Q: The target is retinoic acid receptor responder protein 2, also called chemerin, from therian mammals. Its sequence is: MCRKEMRQLLLPLALWLSALGPTGTGGDELSVPQQRGLQVALEKFHNHPPVQWAFKETGVDTASDTSFPGGTFVRLEFGLQQTSCRKKDWRNTECKVKPNGRKRNCLACIKFDSKDRILKQMIHCPIGPPWSQRDPEGQQETQCTQVERAGEEPQSFYFPGTYAFSRSHSSG

The starting design is a 75-residue minibinder: QLLLGLSEEELEEEEERIMRKMEQHLEYFVRNYEEDDFNEIAAQLAERVPGSRRLRRFLRRQRRRFRRRKRARAQ

A model of the two together, with the target as the first chain:
């Protein structure tokens, strides 16, 4: 009953999306698969054993979702900032970002099957000085590509809309 | 897994680089990070050379040094 003021406030994600992307798309910047992907990524982040605190998403820098025969691939780049809550409370909308809280920049890649089950996922939210955050071999992009290909046939020639390119590989 | 594509020699070089950098920057970590952050940074670095018992032992030693110096600064 004392939560009626909460329903008059915009939902955290909806309000947050409107504040981050007032580009004329209205209040809904993230698609449904992208919103689902963000929640999955936040859950995976907070389940990582070294993480002790709850972090709140502070903005989505890029977001995409792509349909494949094997499912839907979601790619997100977003910011996090530490709150004063412990990680088990990360879903609590009352947790406030600390003004000087630790900030993180994250890449998340998630593949959903046709029933919205997770086939594969990765999240990379490095911390520390720049030398400790390096990805010199581009390994996070390689991992993200592996997520994208999860559930797909080894030959993408089976994709609808790629037409009959599969004919060119009969020599195997 | 950040180690896909690295040779055994490259892994040893990365291990040595990590150890050198952690040694050189211990004071910086003490001033700029809390213990929870330091532990997460160390775990992140250990994953770059998974299976290196030498690196994991080194990082445990650095954690003890970090805690000791953090306590000393709190006085």
């Amino acid at each position: 009953m004392c939560r009626k003021e909460m329903r008059q406030l915009l939902l955290p994600l909806a309000l947050w999306l409107s504040a981050l992307g007032p580009t004329g798309t209205g209040g809904d910047e993230l698609s449904v698969p992208q919103q689902r992907g963000l929640q999955v990524a936040l859950e995976k982040f907070h389940n990582h054993p070294p993480v002790q605190w709850a972090f709140k998403e502070t903005g989505v820098d890029t977001a995409s979702d792509t349909s494949f025969p094997g499912g839907t691939f979601v790619r997100l780049e977003f910011g996090l900032q530490q709150t004063s809550c412990r990680k088990k409370d990360w879903r609590n909308t009352e947790c406030k970002v600390k003004p000087n809280g630790r900030k993180r920049n994250c890449l998340a890649c998630i593949k959903f099957d046709s029933k919205d089950r997770i086939l594969k996922q990765m999240i990379h939210c490095p911390i520390g000085p720049p030398w400790s955050q390096r990805d010199p071999e581009g390994q996070q992009e390689t991992q993200c590509t592996q997520v994208e290909r999860a559930g797909e046939e080894p030959q993408s020639f089976y994709f609808p809309g790629t037409y009959a390119f599969s004919r060119s590989h009969s020599s195997g | 897994q950040l180690l896909l594509g690295l040779s055994e020699e490259e892994l040893e070089e990365e291990e040595e680089r990590i150890m050198r950098k952690m040694e050189q920057h211990l004071e910086y970590f003490v001033r700029n990070y809390e213990e929870d952050d330091f532990n997460e940074i160390a775990a992140q670095l250990a994953e770059r050379v998974p299976g290196s018992r030498r690196l994991r032992r080194f990082l445990r030693r650095q954690r003890r040094r970090f805690r000791r110096r953090k306590r000393a600064r709190a006085q």

Where does it sit on the target?

A: The structures and outcomes here are all computed rather than measured, with each effect resting on a model's assessment of the predicted interface. The site includes a largely nonpolar stretch of the target, I127, G128, P129 and W131, followed by S132 and R134. Nearby are the positively charged R102 and R104 and a loop running from H48 to W53. The binder's first helix lies against P129 and W131, while its second meets I127, S132, R102, R104 and that loop.

Q: Is the interaction likely to be reinforced by Q44N and L45A together, in the binder's second helix?

A: Yes, likely reinforced, and this design becomes the current lead. Q44 hydrogen-bonds to the target backbone at I127 and S132, whereas the shorter N44 only grazes that region. A45 gives up the leucine's contact with target W131 but forms a backbone-to-backbone hydrogen bond with S132. Smaller side chains may let the helix settle closer, though neither change can be credited alone.

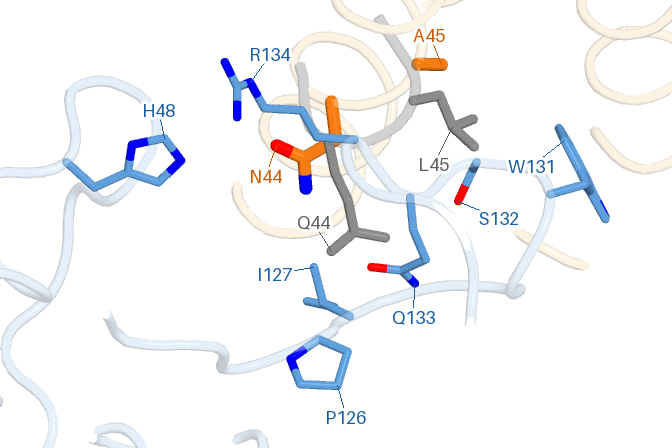
Q44N and L45A near target I127, W131 and S132, with old side chains in gray, new ones in orange and target residues in blue. Only one of the repeated predictions is pictured each time, with dashes for its possible hydrogen bonds; the text counts only contacts that most of the models share.

Q: In which direction does N44G shift affinity?

A: Downward; affinity likely drops sharply, so N44 stays. Glycine loses the asparagine's light contacts with target H48 and I127. That seems too little to explain so large an effect, and glycine's tendency to loosen a helix may contribute.

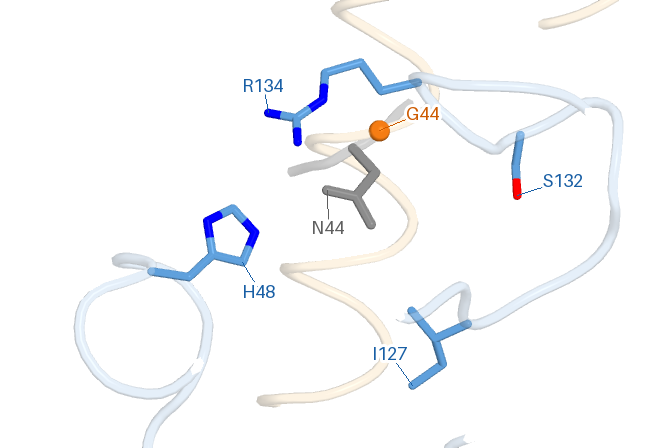
N44G beside target H48, I127, S132 and R134.

Q: What is the verdict on D37E, also in the second helix?

A: Beneficial, by prediction, and it joins the current lead. Both acids form a salt bridge with target R102 and rest against I127, while binder D36 loses its hydrogen bond to target W53. The contacts show no obvious gain, but glutamate's extra methylene may let it reach the arginine with less strain.

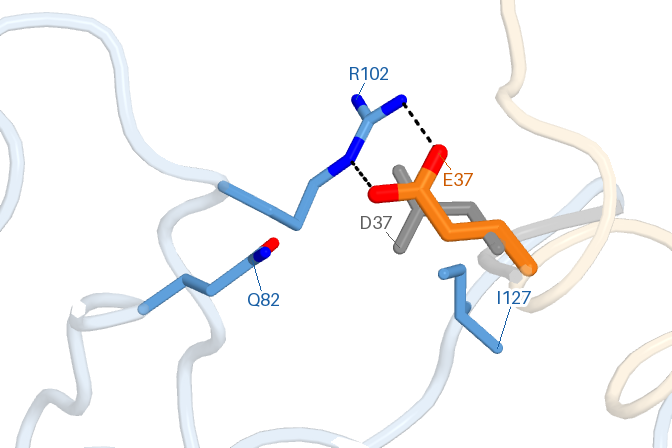
D37E with target Q82, R102 and I127.

Q: How would you characterise the impact of K21N, in the first helix, on the bound state?

A: The modelled bound state is about as stable as before, and the change is not kept. Asparagine lies against target W131, as lysine does. The binder shifts, bringing its Y28 onto target P129 while its M22 leaves W131, so gains and losses may cancel.

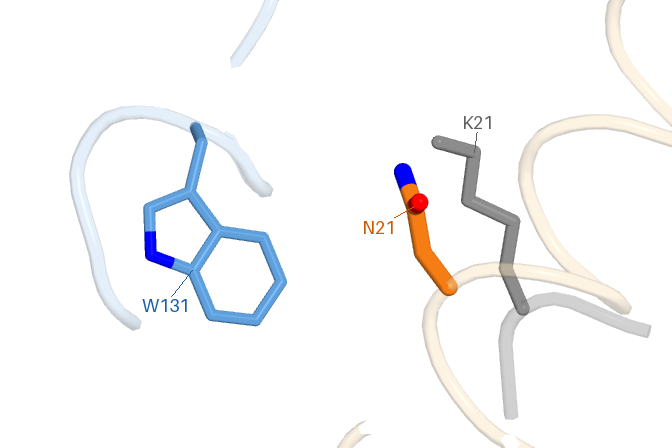
K21N next to target W131.

Q: Do E40D and N44L make this a weaker binder?

A: Yes, it is predicted to be far weaker, and both are discarded. In the current lead, E40 forms a salt bridge with target R104 and fits against H48, P50 and I127. The new design cannot be placed reliably, so its contacts are unknown. Aspartate may be too short for that job, or leucine may suit the partly polar surroundings of position 44 poorly.

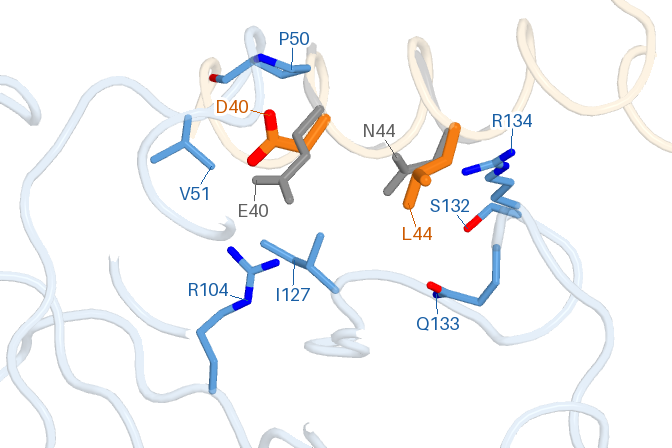
E40D and N44L, overlaid on the earlier design's pose, near target P50, R104, I127 and S132.

Q: Is there any binding benefit from combining L2V, K21N, H25D and A43Y?

A: Yes, a predicted benefit, and all four enter the current lead. On the second helix, A43 hardly reaches target P50, while Y43 spreads across H48, P49 and P50, ring-shaped residues that suit an aromatic partner. On the first, D25 hydrogen-bonds to target W131, where histidine simply rests against it. N21 keeps the contact with W131, and position 2 has no lasting contact either way. Y43 and D25 are plausible contributors, but neither is tested alone.

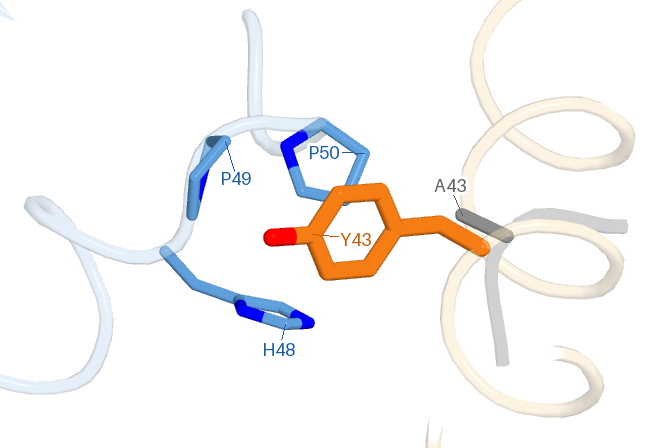
A43Y beside target H48, P49 and P50.

Q: Are N21E, E37D, I41F and Y43A likely to reinforce the interaction?

A: No, they likely undermine it severely, and the current lead stands. E21 leaves target W131, A43 retains only P50 of the tyrosine's partners, and F41 touches I127 but loses the isoleucine's contact with G128. D37 still pairs with target R102 and adds R104. The binder also moves, taking its M22 and F29 off W131. Lost packing on both helices may be the cause.

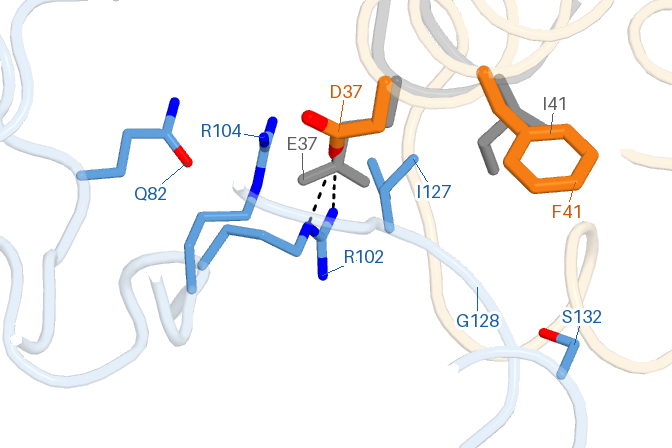
E37D and I41F among target R102, R104, I127 and G128.

Q: Which way does E40Q move affinity?

A: Downward; affinity likely falls a long way, so E40 stays. Glutamine is nearly the same size but uncharged. It loses the salt bridge to target R104 and the contacts with H48 and I127, keeping only P50. Binder N32 and Y33 also let go of target R102. Binder E37 picks up R104 without rescuing the design, which suggests the charge is needed at position 40 itself.

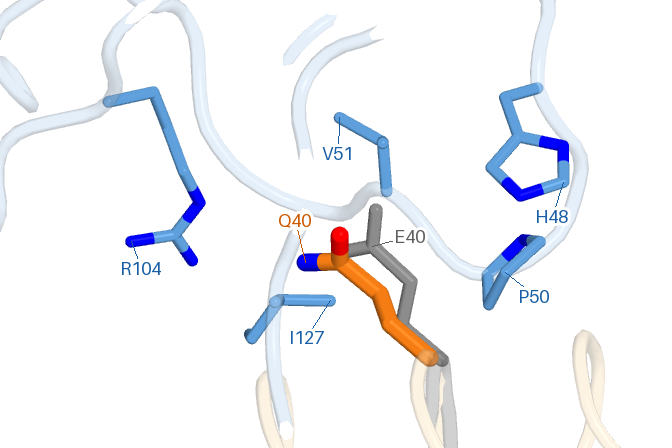
E40Q with target H48, P50, R104 and I127.

Q: Your verdict on L3P, R17A, F29L and N44F?

A: Detrimental in the prediction, so none is kept. L29 holds target P129 but loses the phenylalanine's contact with W131, and binder N21 and M22 leave W131 too. F44 leans on target H48, where N44 makes a hydrogen bond in the current lead. A17 removes a positive charge near target R134, and P3 loses a faint contact with Q139. The lost packing and hydrogen bond may outweigh any relief from repulsion.

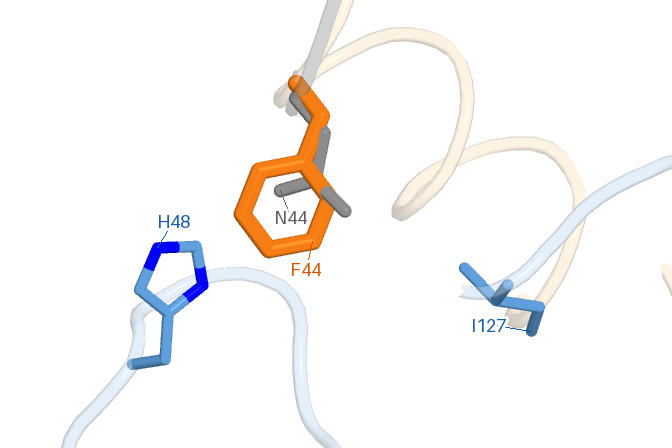
N44F near target H48 and I127.

Q: What does E13A do to the bound state?

A: Its computed stability is essentially unaltered, and the current lead keeps E13. Neither glutamate nor alanine makes lasting contact with the target from this spot on the first helix, which probably explains the tolerance.

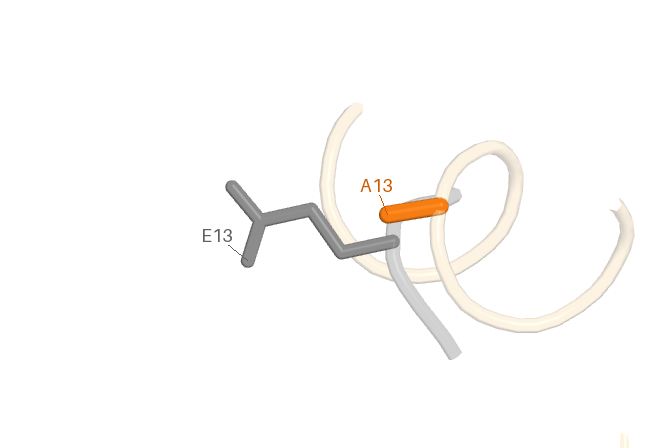
E13A, with no target residue close enough to be drawn.

Q: Does E47Q weaken binding?

A: No, predicted binding is about the same, and the change is not adopted. E47, on the second helix, only brushes target H48, and glutamine has no consistent partner. The charge here appears to matter little.

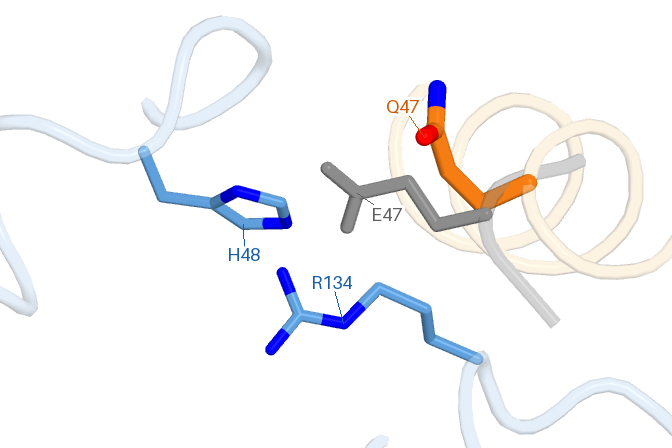
E47Q with target H48 and R134.

Q: Does binding gain anything from Q1L, L6N, Y33Q and Y43V?

A: Nothing. The set is a large predicted liability and is dropped. In the current lead, Q1 and L6 only skim the target. Y33, in the loop between the helices, lies against target R102, I127 and G128, and Y43 covers H48 to P50. No dependable placement emerges for the new design, so the loss of both aromatic rings is only a plausible explanation.

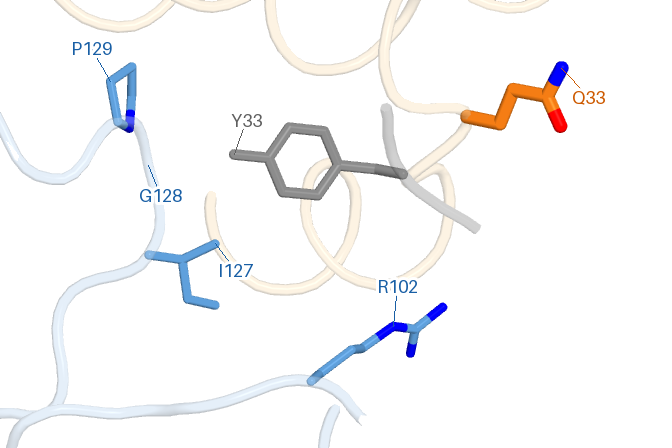
Y33Q near target R102, I127, G128 and P129.

Q: Is the interaction likely to be reinforced by L4E, D25N, E37D and Y43A?

A: No, likely much undermined, leaving the current lead in place. E4 loses the leucine's contact with target Q143, N25 touches W131 without the aspartate's hydrogen bond, and A43 gives up H48 and P49. D37 preserves the salt bridge to target R102, but binder M22 and F29 come away from W131. Several of these losses may add up.

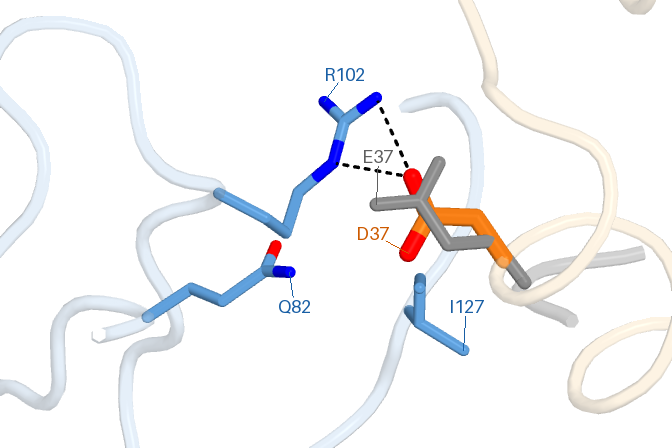
E37D beside target Q82, R102 and I127.

Q: Predict the direction in which R17W and E40W shift affinity.

A: Downward; affinity likely drops steeply, and neither is retained. W17 replaces a like-charge approach to target R134 with packing against W131. W40 touches a wider patch than glutamate, adding target F45 and V51, but cannot form the salt bridge with R104. As with E40Q, binder N32 and Y33 lose target R102. Extra surface apparently cannot replace that acid, although R17W may share the blame.

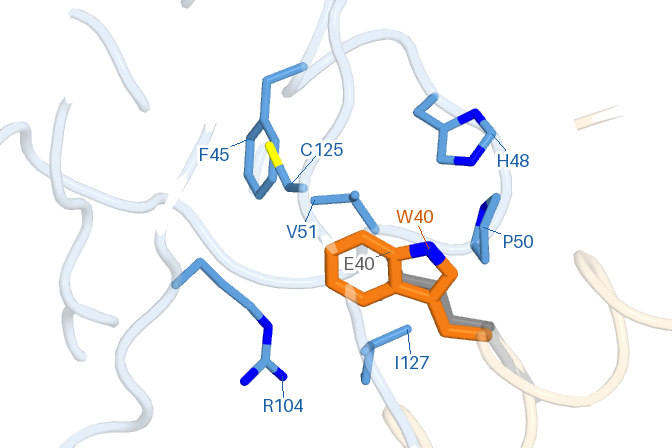
E40W among target F45, H48, P50, V51, R104 and I127.

Q: And the verdict on L4F, R17E, E37A and I41T?

A: Strongly detrimental, as modelled, so the current lead holds. There, L4 touches target Q143, R17 sits near R134, E37 pairs with R102, and I41 covers I127 and G128. The new design has no trustworthy pose to compare. Alanine cannot form a salt bridge and threonine offers less nonpolar surface than isoleucine, making those two changes reasonable suspects.

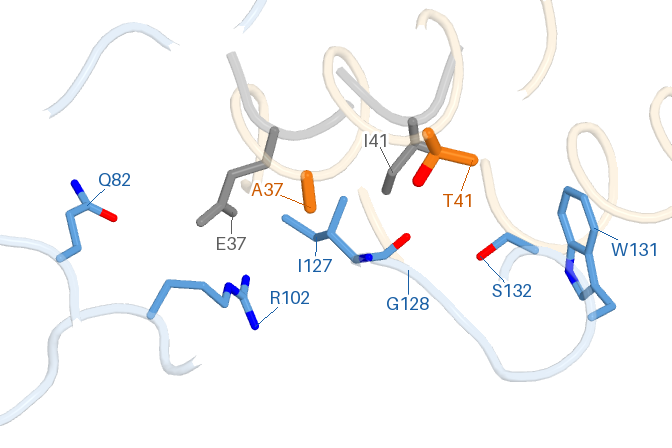
E37A and I41T, overlaid on the earlier design's pose, near target R102, I127 and G128.

Q: How does I18R affect the bound state?

A: It is predicted to be greatly destabilised, so I18 stays. This first-helix isoleucine only grazes target W131, and arginine finds no lasting contact. However, binder N21 and M22 both lose W131. I18 may help seat this part of the helix in a way that a long, charged side chain cannot.

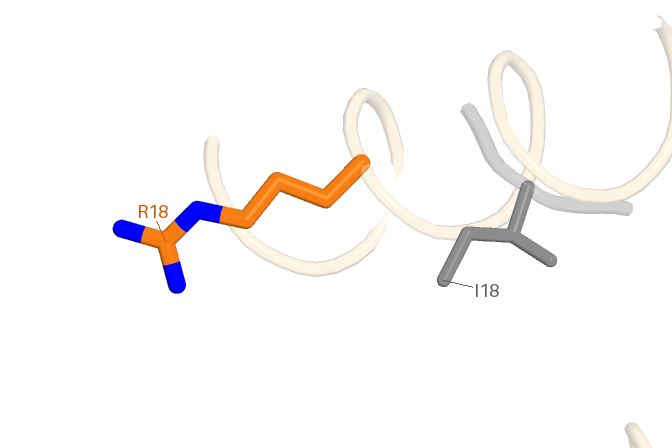
I18R, with the old binder laid onto the new pose and no target residue close enough to be drawn.

Q: Which design comes out best overall?

A: The one carrying L2V, K21N, H25D, D37E, A43Y, Q44N and L45A. It is predicted to bind far better than the start, with a confidently modelled interface. Its sequence is: QVLLGLSEEELEEEEERIMRNMEQDLEYFVRNYEEDEFNEIAYNAAERVPGSRRLRRFLRRQRRRFRRRKRARAQ

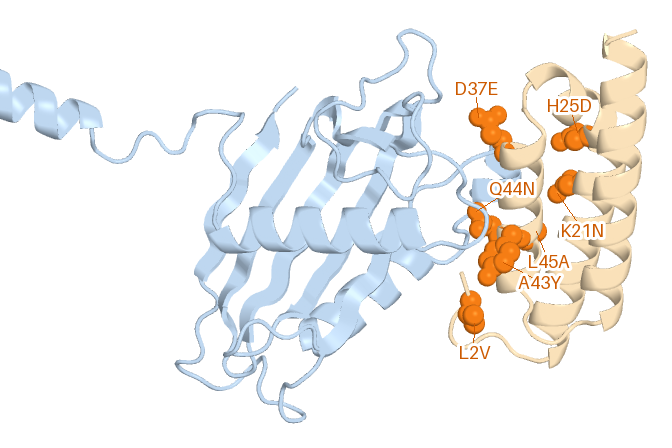
The whole final complex, with the target in pale blue, the binder in pale orange and side chains that differ from the start as orange spheres.

Q: What does this target want from a binder?

A: The predictions favor glutamates at binder positions 37 and 40, facing target R102 and R104 and lying against I127. They also favor keeping isoleucine at 18 and a small polar asparagine at 44, near target H48. Single changes support each of these choices.

Evidence from combined changes is less direct. It favors aromatic side chains at binder 29, 33 and 43, isoleucine at 41 and alanine at 45, with M22 packing against target W131 and D25 accepting its hydrogen bond. Binder positions 13 and 47 appear more tolerant.

The predictions argue against removing the charge at 40, even for a larger contact surface, and against glycine at 44, arginine at 18, or combinations that strip away the tyrosines or draw M22 and F29 off the target's W131.